# Designing a minibinder against bacterial ribonuclease P protein

The target is the protein component of bacterial ribonuclease P.

Target sequence: MSTLNFPKSARLLRPAEFKNVFNDPVRFSRNGVIVLARKTASGTARVGLAVAKKHVKRAHERNRIKRLARETFRLHPVRNCGMDCVVLVRHGVAEASNEELRTALNAAWKRLFEQCAAS

Starting binder sequence: DELDEREERRAQRLLSKMEDRARKGDDDGAVAAFAAFVRVFAASDAPNFDRLFELALRVYDEVIERRRRRRQ

Computed backbone of the complex, before any changes:
Amino acid sequence: MSTLNFPKSARLLRPAEFKNVFNDPVRFSRNGVIVLARKTASGTARVGLAVAKKHVKRAHERNRIKRLARETFRLHPVRNCGMDCVVLVRHGVAEASNEELRTALNAAWKRLFEQCAAS
Amino acid sequence: DELDEREERRAQRLLSKMEDRARKGDDDGAVAAFAAFVRVFAASDAPNFDRLFELALRVYDEVIERRRRRRQ
């Protein structure tokens, strides 16, 4: 399973959108997964995935990481927050199991949800 | 290979640009260079990119921390 139903409106694709996230993000890092996010005025969240070939050389492993990020995001209440999110990965992230990646991603979504709710 | 070397040089130039802008107090320009770096990083298979990425993150974190202190 290389892709999921993930609507285009929930994808963060444009360079300016990436730049806006990096201006003043909430940052979370765990198990080689880095999530940067910024609250927006919109009522919905968007996710951009930057899984580098250097850090994850096999295409199916890149797709695995992207799938887990999209699945955990869609199932978390954070998707209903006005947040733009960028997911980056470090070297060695492909060594993590699905369970370890889900745990890291869900911890990231929880952190972002707390920031969204507190403001 | 030659494509990877070209991408690595582009990433190095963006990192250098980022560092120069940060040193000059151009924090917005440094963040813009980091955003461009991340996009090249995401597309690249260049050797030694791990070190460049970690350096870029370190500079980026310093810029963001400095910007937040100015806003307080």

Every structure and outcome here is computed, and none rests on a binding measurement.

## V38→M + I64→M

With V38→M + I64→M, the complex is predicted to hold about as well as before. Methionine at binder position 38 rests against target F22, as valine does, while M64 only grazes the stretch from F22 to P25, where isoleucine sits against P25. The longer, more flexible side chains seem to add little. The starting design remains the template, the best design so far, on which each candidate is built.

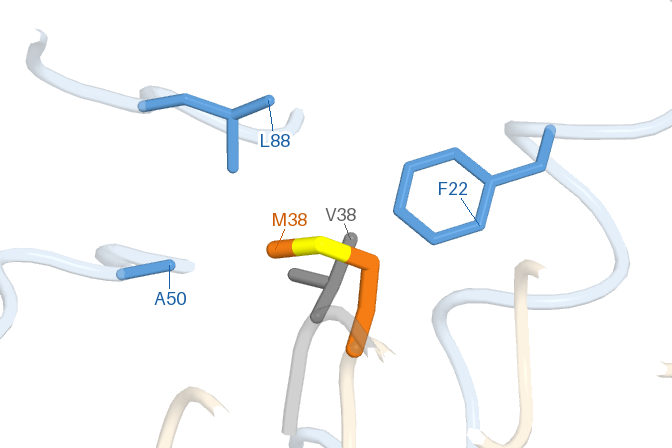
V38→M near target F22, A50 and L88, with the old side chain gray, the new one orange and target residues blue. Throughout, dashed lines are the polar contacts of just the one model drawn; the text follows the consensus of the predictions, so the two can differ.

## R39→F + F41→W

With R39→F + F41→W applied, predicted binding is enhanced. In the binder's second helix, R39 meets only target P15, whereas phenylalanine spreads across L13, R14, P15 and F18. An aromatic ring plausibly suits this largely nonpolar patch better than a charged side chain. W41 keeps the contact with target A52 and trades H55 for V89. Neither change is tested alone, and both enter the template.

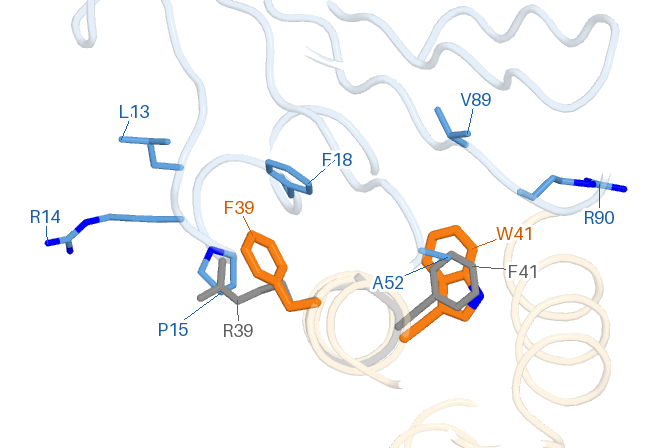
R39→F and F41→W with target L13, R14, P15, F18, A52, V89 and R90.

## V31→I + D45→E + Y60→H + D61→E

Computed binding strength for the V31→I + D45→E + Y60→H + D61→E variant is higher than for the template. Binder I31 still lies against target F22 and N23, and loop residue 45 still only brushes K54. In the third helix, H60 preserves tyrosine's hydrogen bond to the target F22 backbone and also leans on P25, while E61 preserves the salt bridge to R27. The gain may come from a finer fit of existing interactions. All four changes carry forward.

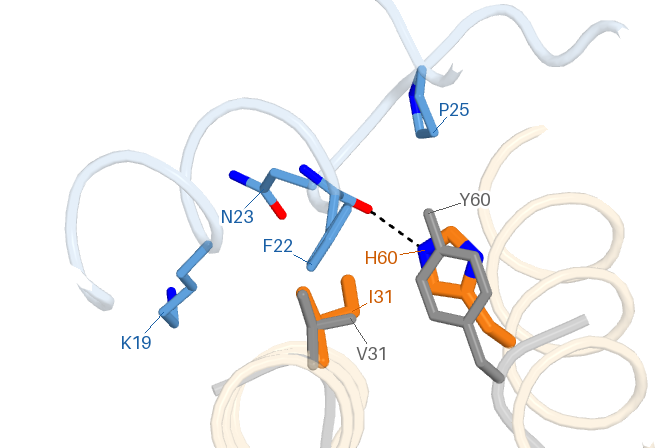
Y60→H and V31→I with target K19, F22, N23 and P25.

## F37→L + P47→D + D50→E + H60→Y

The F37→L + P47→D + D50→E + H60→Y variant shows reduced binding in the prediction. Binder D47 gains a salt bridge to target K54, but E50 lacks aspartate's hydrogen bond to H55, and Y60 gives up P25. Position 37 has no lasting target contact with either residue. The new ion pair evidently does not offset the other effects, and the template stands.

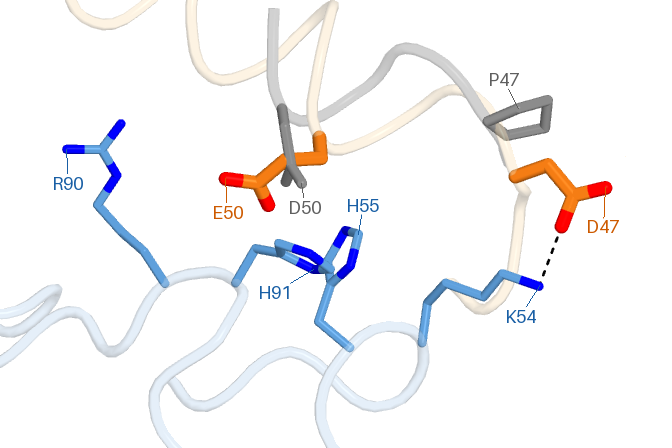
D50→E and P47→D with target K54, H55, R90 and H91.

## A32→G + F49→E + R67→Q

Our calculations indicate that A32→G + F49→E + R67→Q favors complex formation. Yet each changed position loses contact: binder G32 scarcely reaches target K19, E49 leaves K54, and Q67 drops arginine's hydrogen bond to the N23 backbone. Elsewhere, binder D28 gains a salt bridge to K19, and A35 and V38 settle against F18. Removing the methyl group at 32 may let the second helix sit closer, though no candidate isolates this. All three changes join the template.

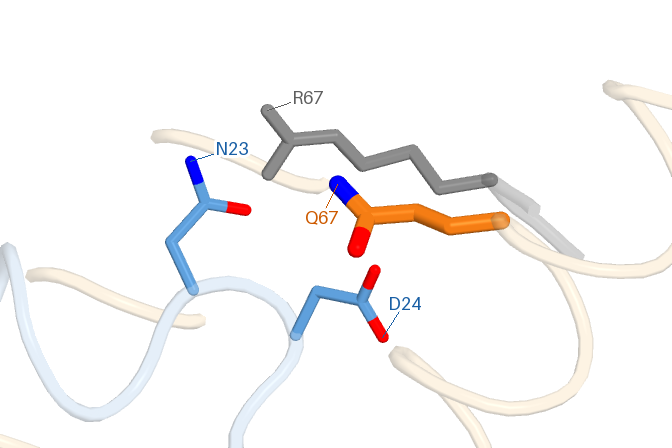
R67→Q with target N23 and D24.

## I31→H + F34→M + F53→Y

Owing to I31→H + F34→M + F53→Y, the modelled complex weakens sharply. Binder H31 adds a hydrogen bond to the target F22 backbone, and M34 stays against F22. Y53 donates or accepts a hydrogen bond at the V89 backbone and keeps H55, but loses phenylalanine's contacts with I34 and L88. Its hydroxyl may draw the ring off this hydrophobic strand surface. The changes are discarded.

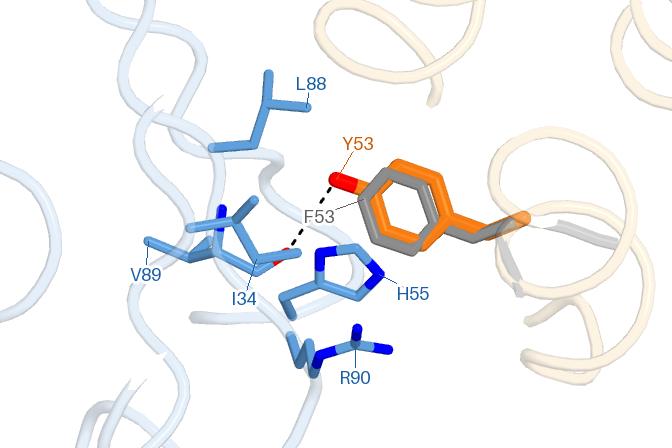
F53→Y with target I34, H55, L88, V89 and R90.

## I31→S + A43→I

With I31→S + A43→I applied, binding is expected to fall. Binder position 43 stays clear of the target. S31, like H31, hydrogen-bonds to the target F22 backbone, while binder V38 loses F18 and F53 loses I34. Both polar replacements at 31 appear in poorer candidates, suggesting that nonpolar bulk is worth more here than a hydrogen bond. The template is unchanged.

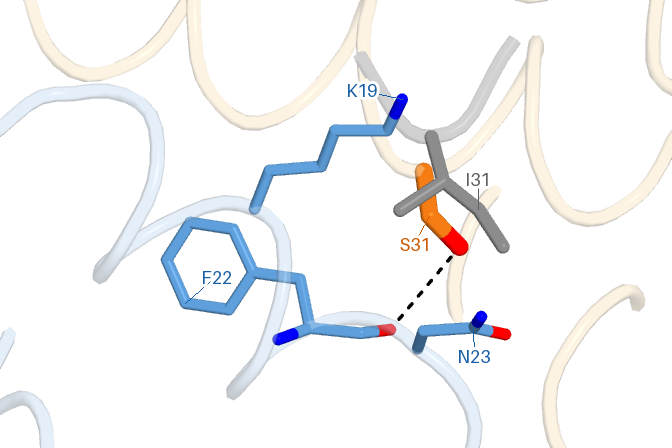
I31→S with target K19, F22 and N23.

## G32→L + F53→V

Predicted binding strength for the G32→L + F53→V variant is far below the template's. No reliable bound arrangement emerges, so the new contacts are unknown. Leucine at binder position 32 could crowd target K19, and valine may be too short to cover I34, H55 and L88 as F53 does. Neither change is kept.

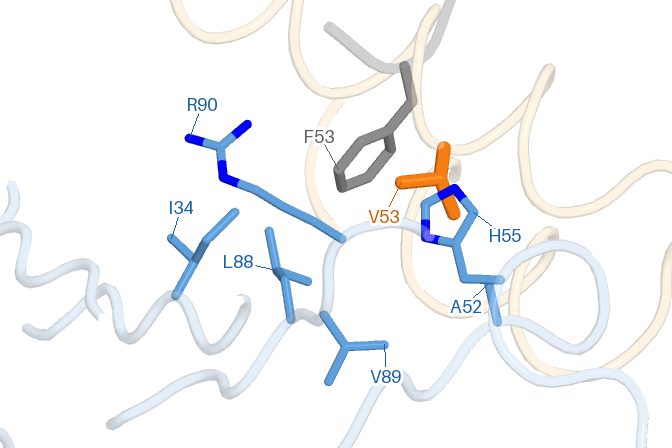
F53→V laid onto the template's pose, with target I34, A52, H55, L88, V89 and R90.

## D28→Q + E54→L + L57→M + I64→E

The D28→Q + E54→L + L57→M + I64→E variant shows greatly reduced binding in the model. Binder Q28 exchanges the salt bridge with target K19 for a hydrogen bond to N23, and L54 touches R90 without pairing with its charge. M57 gains contact with I34 and L88, and E64 pairs with R27, but binder R68 loses its hydrogen bond to the P25 backbone. The lost ion pairs may outweigh the gains, and the template stays.

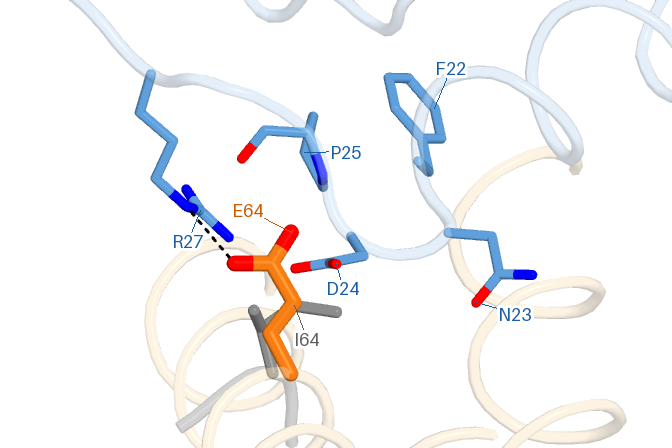
I64→E with target F22, N23, D24, P25 and R27.

## D28→W + F39→Y + E61→S + R68→I

The calculations indicate that D28→W + F39→Y + E61→S + R68→I disfavors complex formation. Binder positions 28, 61 and 68 give up their salt bridges to target K19, R27 and D24, leaving packing, a hydrogen bond and a glancing touch, respectively. Y39 keeps P15 but loses R14 and F18, perhaps because its hydroxyl fits the patch poorly. Any of these losses could contribute, and the candidate is set aside.

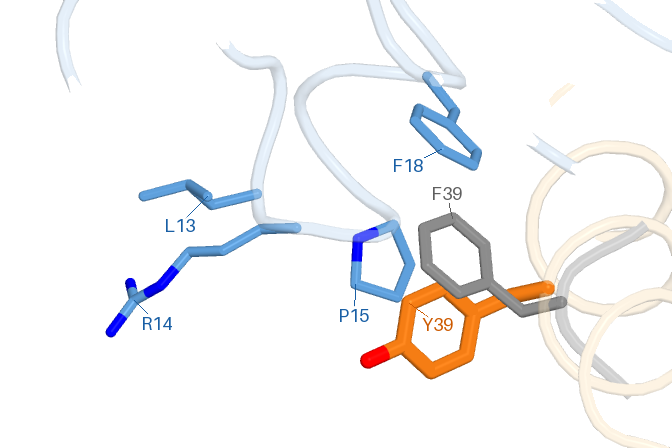
F39→Y with target L13, R14, P15 and F18.

## G32→M + S44→H + N48→T + E54→Q

Owing to G32→M + S44→H + N48→T + E54→Q, the predicted complex weakens drastically and has no dependable pose. In the template, binder loop residues S44 and N48 hydrogen-bond to target K54, and E54 pairs with R90, so several polar links are at risk. This is also the second loss of a pose with a large residue at 32, which hints at limited room. The template is retained.

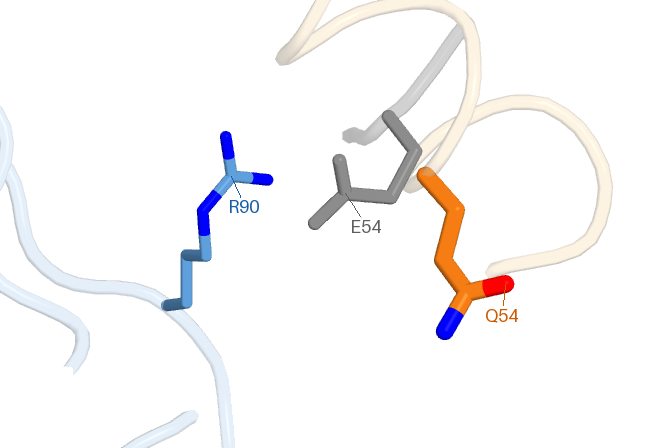
E54→Q laid onto the template's pose, with target R90.

## K17→F + I64→T

With K17→F + I64→T applied, binding is presumably maintained, according to the model. Position 17, in the binder's first helix, makes no steady target contact either way. T64 keeps target D24 but lets go of P25. As with methionine earlier, position 64 seems tolerant, but without a gain the template stays.

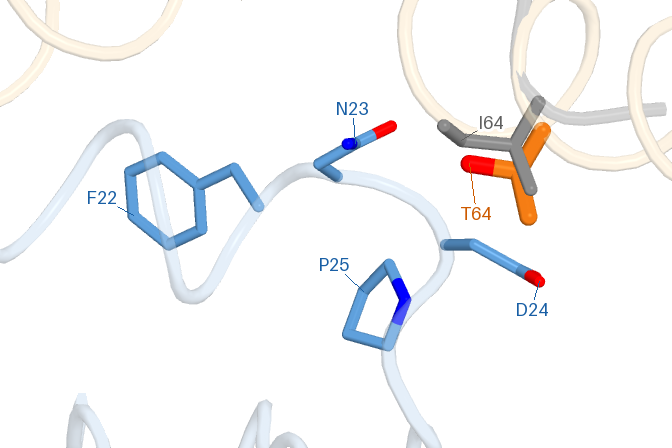
I64→T with target F22, N23, D24 and P25.

## A36→E + D50→E

Binding strength for the A36→E + D50→E variant is computed to exceed the template's. Binder position 36 remains out of contact, and E50 rests on target H91 without aspartate's hydrogen bond. Backbone hydrogen bonds appear from binder A46 to target K54 and from L57 to R27. Added negative charge may suit this basic surface, but the local contacts do not explain the gain, and D50→E also occurs in an earlier, poorer candidate. Both changes enter the template.

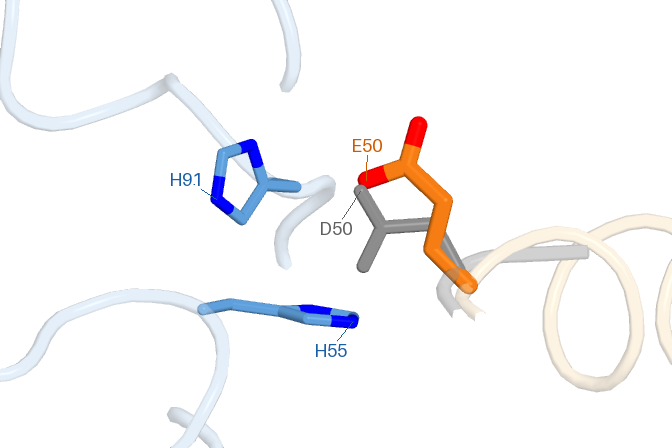
D50→E with target H55 and H91.

## D28→S + A43→E

The D28→S + A43→E variant shows essentially unchanged binding in the prediction. Binder S28 replaces the salt bridge to target K19 with a hydrogen bond, E43 just brushes K53, and F39 slips off R14 and F18. The charge at 28 thus seems dispensable in this combination. The template does not change.

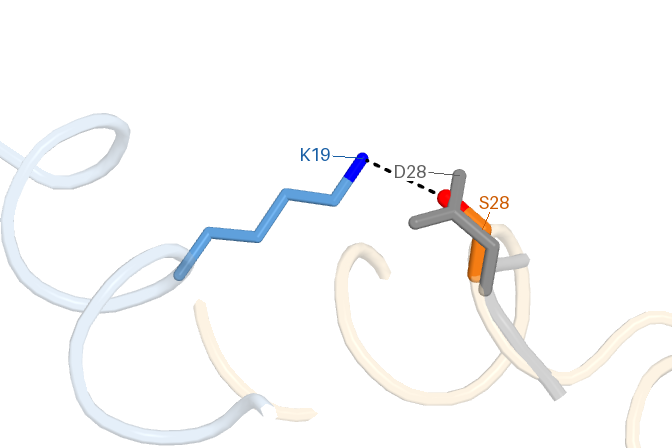
D28→S with target K19.

## S16→A + A42→K + E65→A

Our calculations indicate that S16→A + A42→K + E65→A is roughly neutral toward complex formation. Binder positions 16 and 65 lie outside the interface. K42 meets target A50 as alanine does, probably through its nonpolar stem, and its charge finds no partner. None of the changes is adopted.

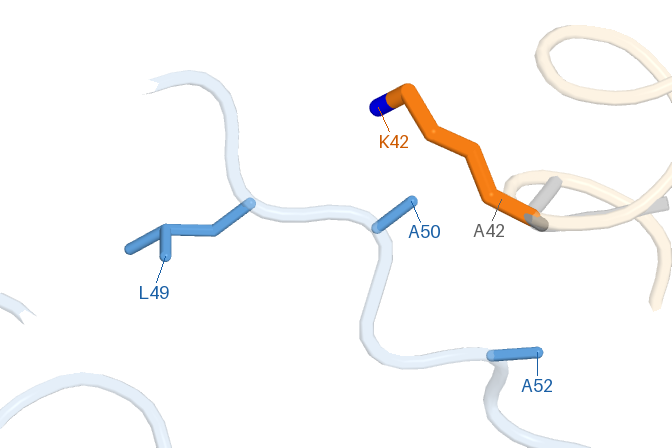
A42→K with target L49, A50 and A52.

## D28→S + F37→L

Owing to D28→S + F37→L, the computed complex weakens greatly. Binder S28 again hydrogen-bonds to target K19, and L37 stays off the target, yet binder W41 loses its hold on K54 and H55. Since D28→S is tolerated alongside A43→E, suspicion falls on F37→L, now present in two poorer candidates. F37 may brace the binder's own fold and so position its interface residues. The template stands.

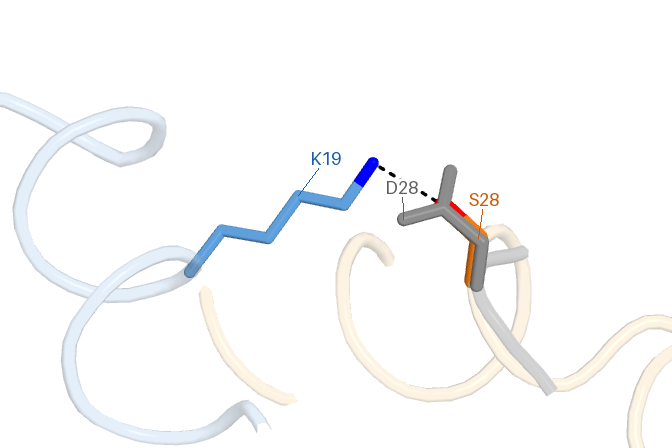
D28→S with target K19.

## A42→K + A43→E

With A42→K + A43→E applied, predicted binding stays about level. Binder K42 keeps the contact with target A50, and E43 only skims K53. Binder N48 regains packing against K54, while A46 loses its backbone hydrogen bond to that lysine. Neither new charge forms a salt bridge to the target, and the template is kept.

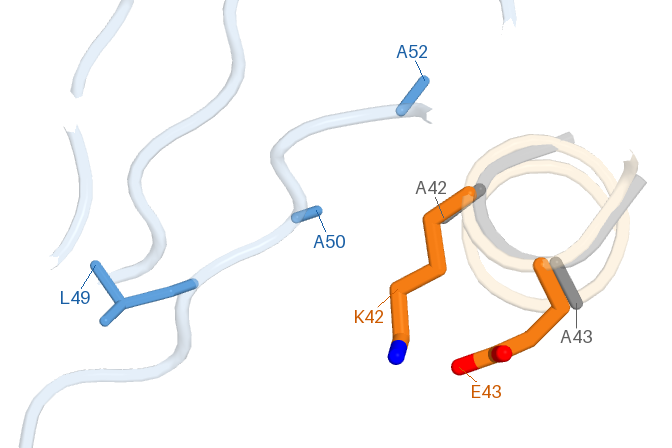
A42→K and A43→E with target L49, A50 and A52.

## What the target wants from a binder

The best design is the template established by A36→E + D50→E. It also carries V31→I, A32→G, R39→F, F41→W, D45→E, F49→E, Y60→H, D61→E and R67→Q, and is predicted to bind far better than the start, with a confidently modelled interface.

Final binder sequence: DELDEREERRAQRLLSKMEDRARKGDDDGAIGAFAEFVFVWAASEAPNEERLFELALRVHEEVIERQRRRRQ

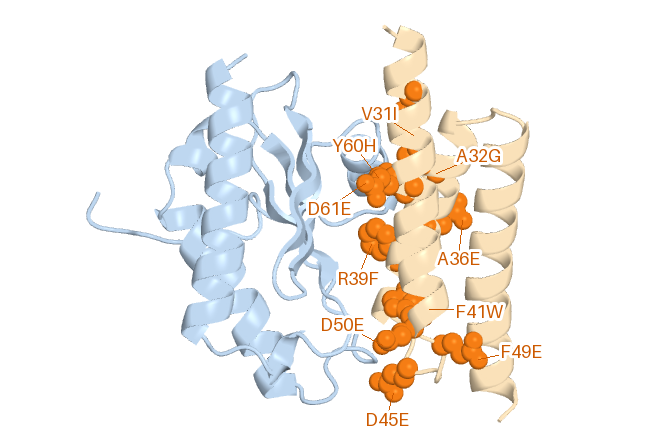
The final complex, with the target pale blue, the binder pale orange and side chains that differ from the start as orange spheres.

The predictions favor a nonpolar face on the binder's second helix, with I31, F34, A35 and V38 around target F22 and F18. Aromatic residues extend it: binder F39 covers target R14, P15 and F18, W41 meets K54 and H55, and F53, from the third helix, covers I34, H55 and L88. Binder H60 combines packing with a hydrogen bond to the F22 backbone.

Around this core, the models favor complementary charges. Binder D28, E45, E54 and E61 pair with target K19, K53, R90 and R27, respectively, while binder R68 and R71 pair with D24. Binder positions 42 and 64 tolerate some variety.

Because changes are tested in groups, the cautions are inferences. The predictions argue against bulk at binder position 32, polar residues at 31, replacing phenylalanine at 39 or 53, removing several salt bridges at once, and shrinking F37, even though it makes no steady contact with the target.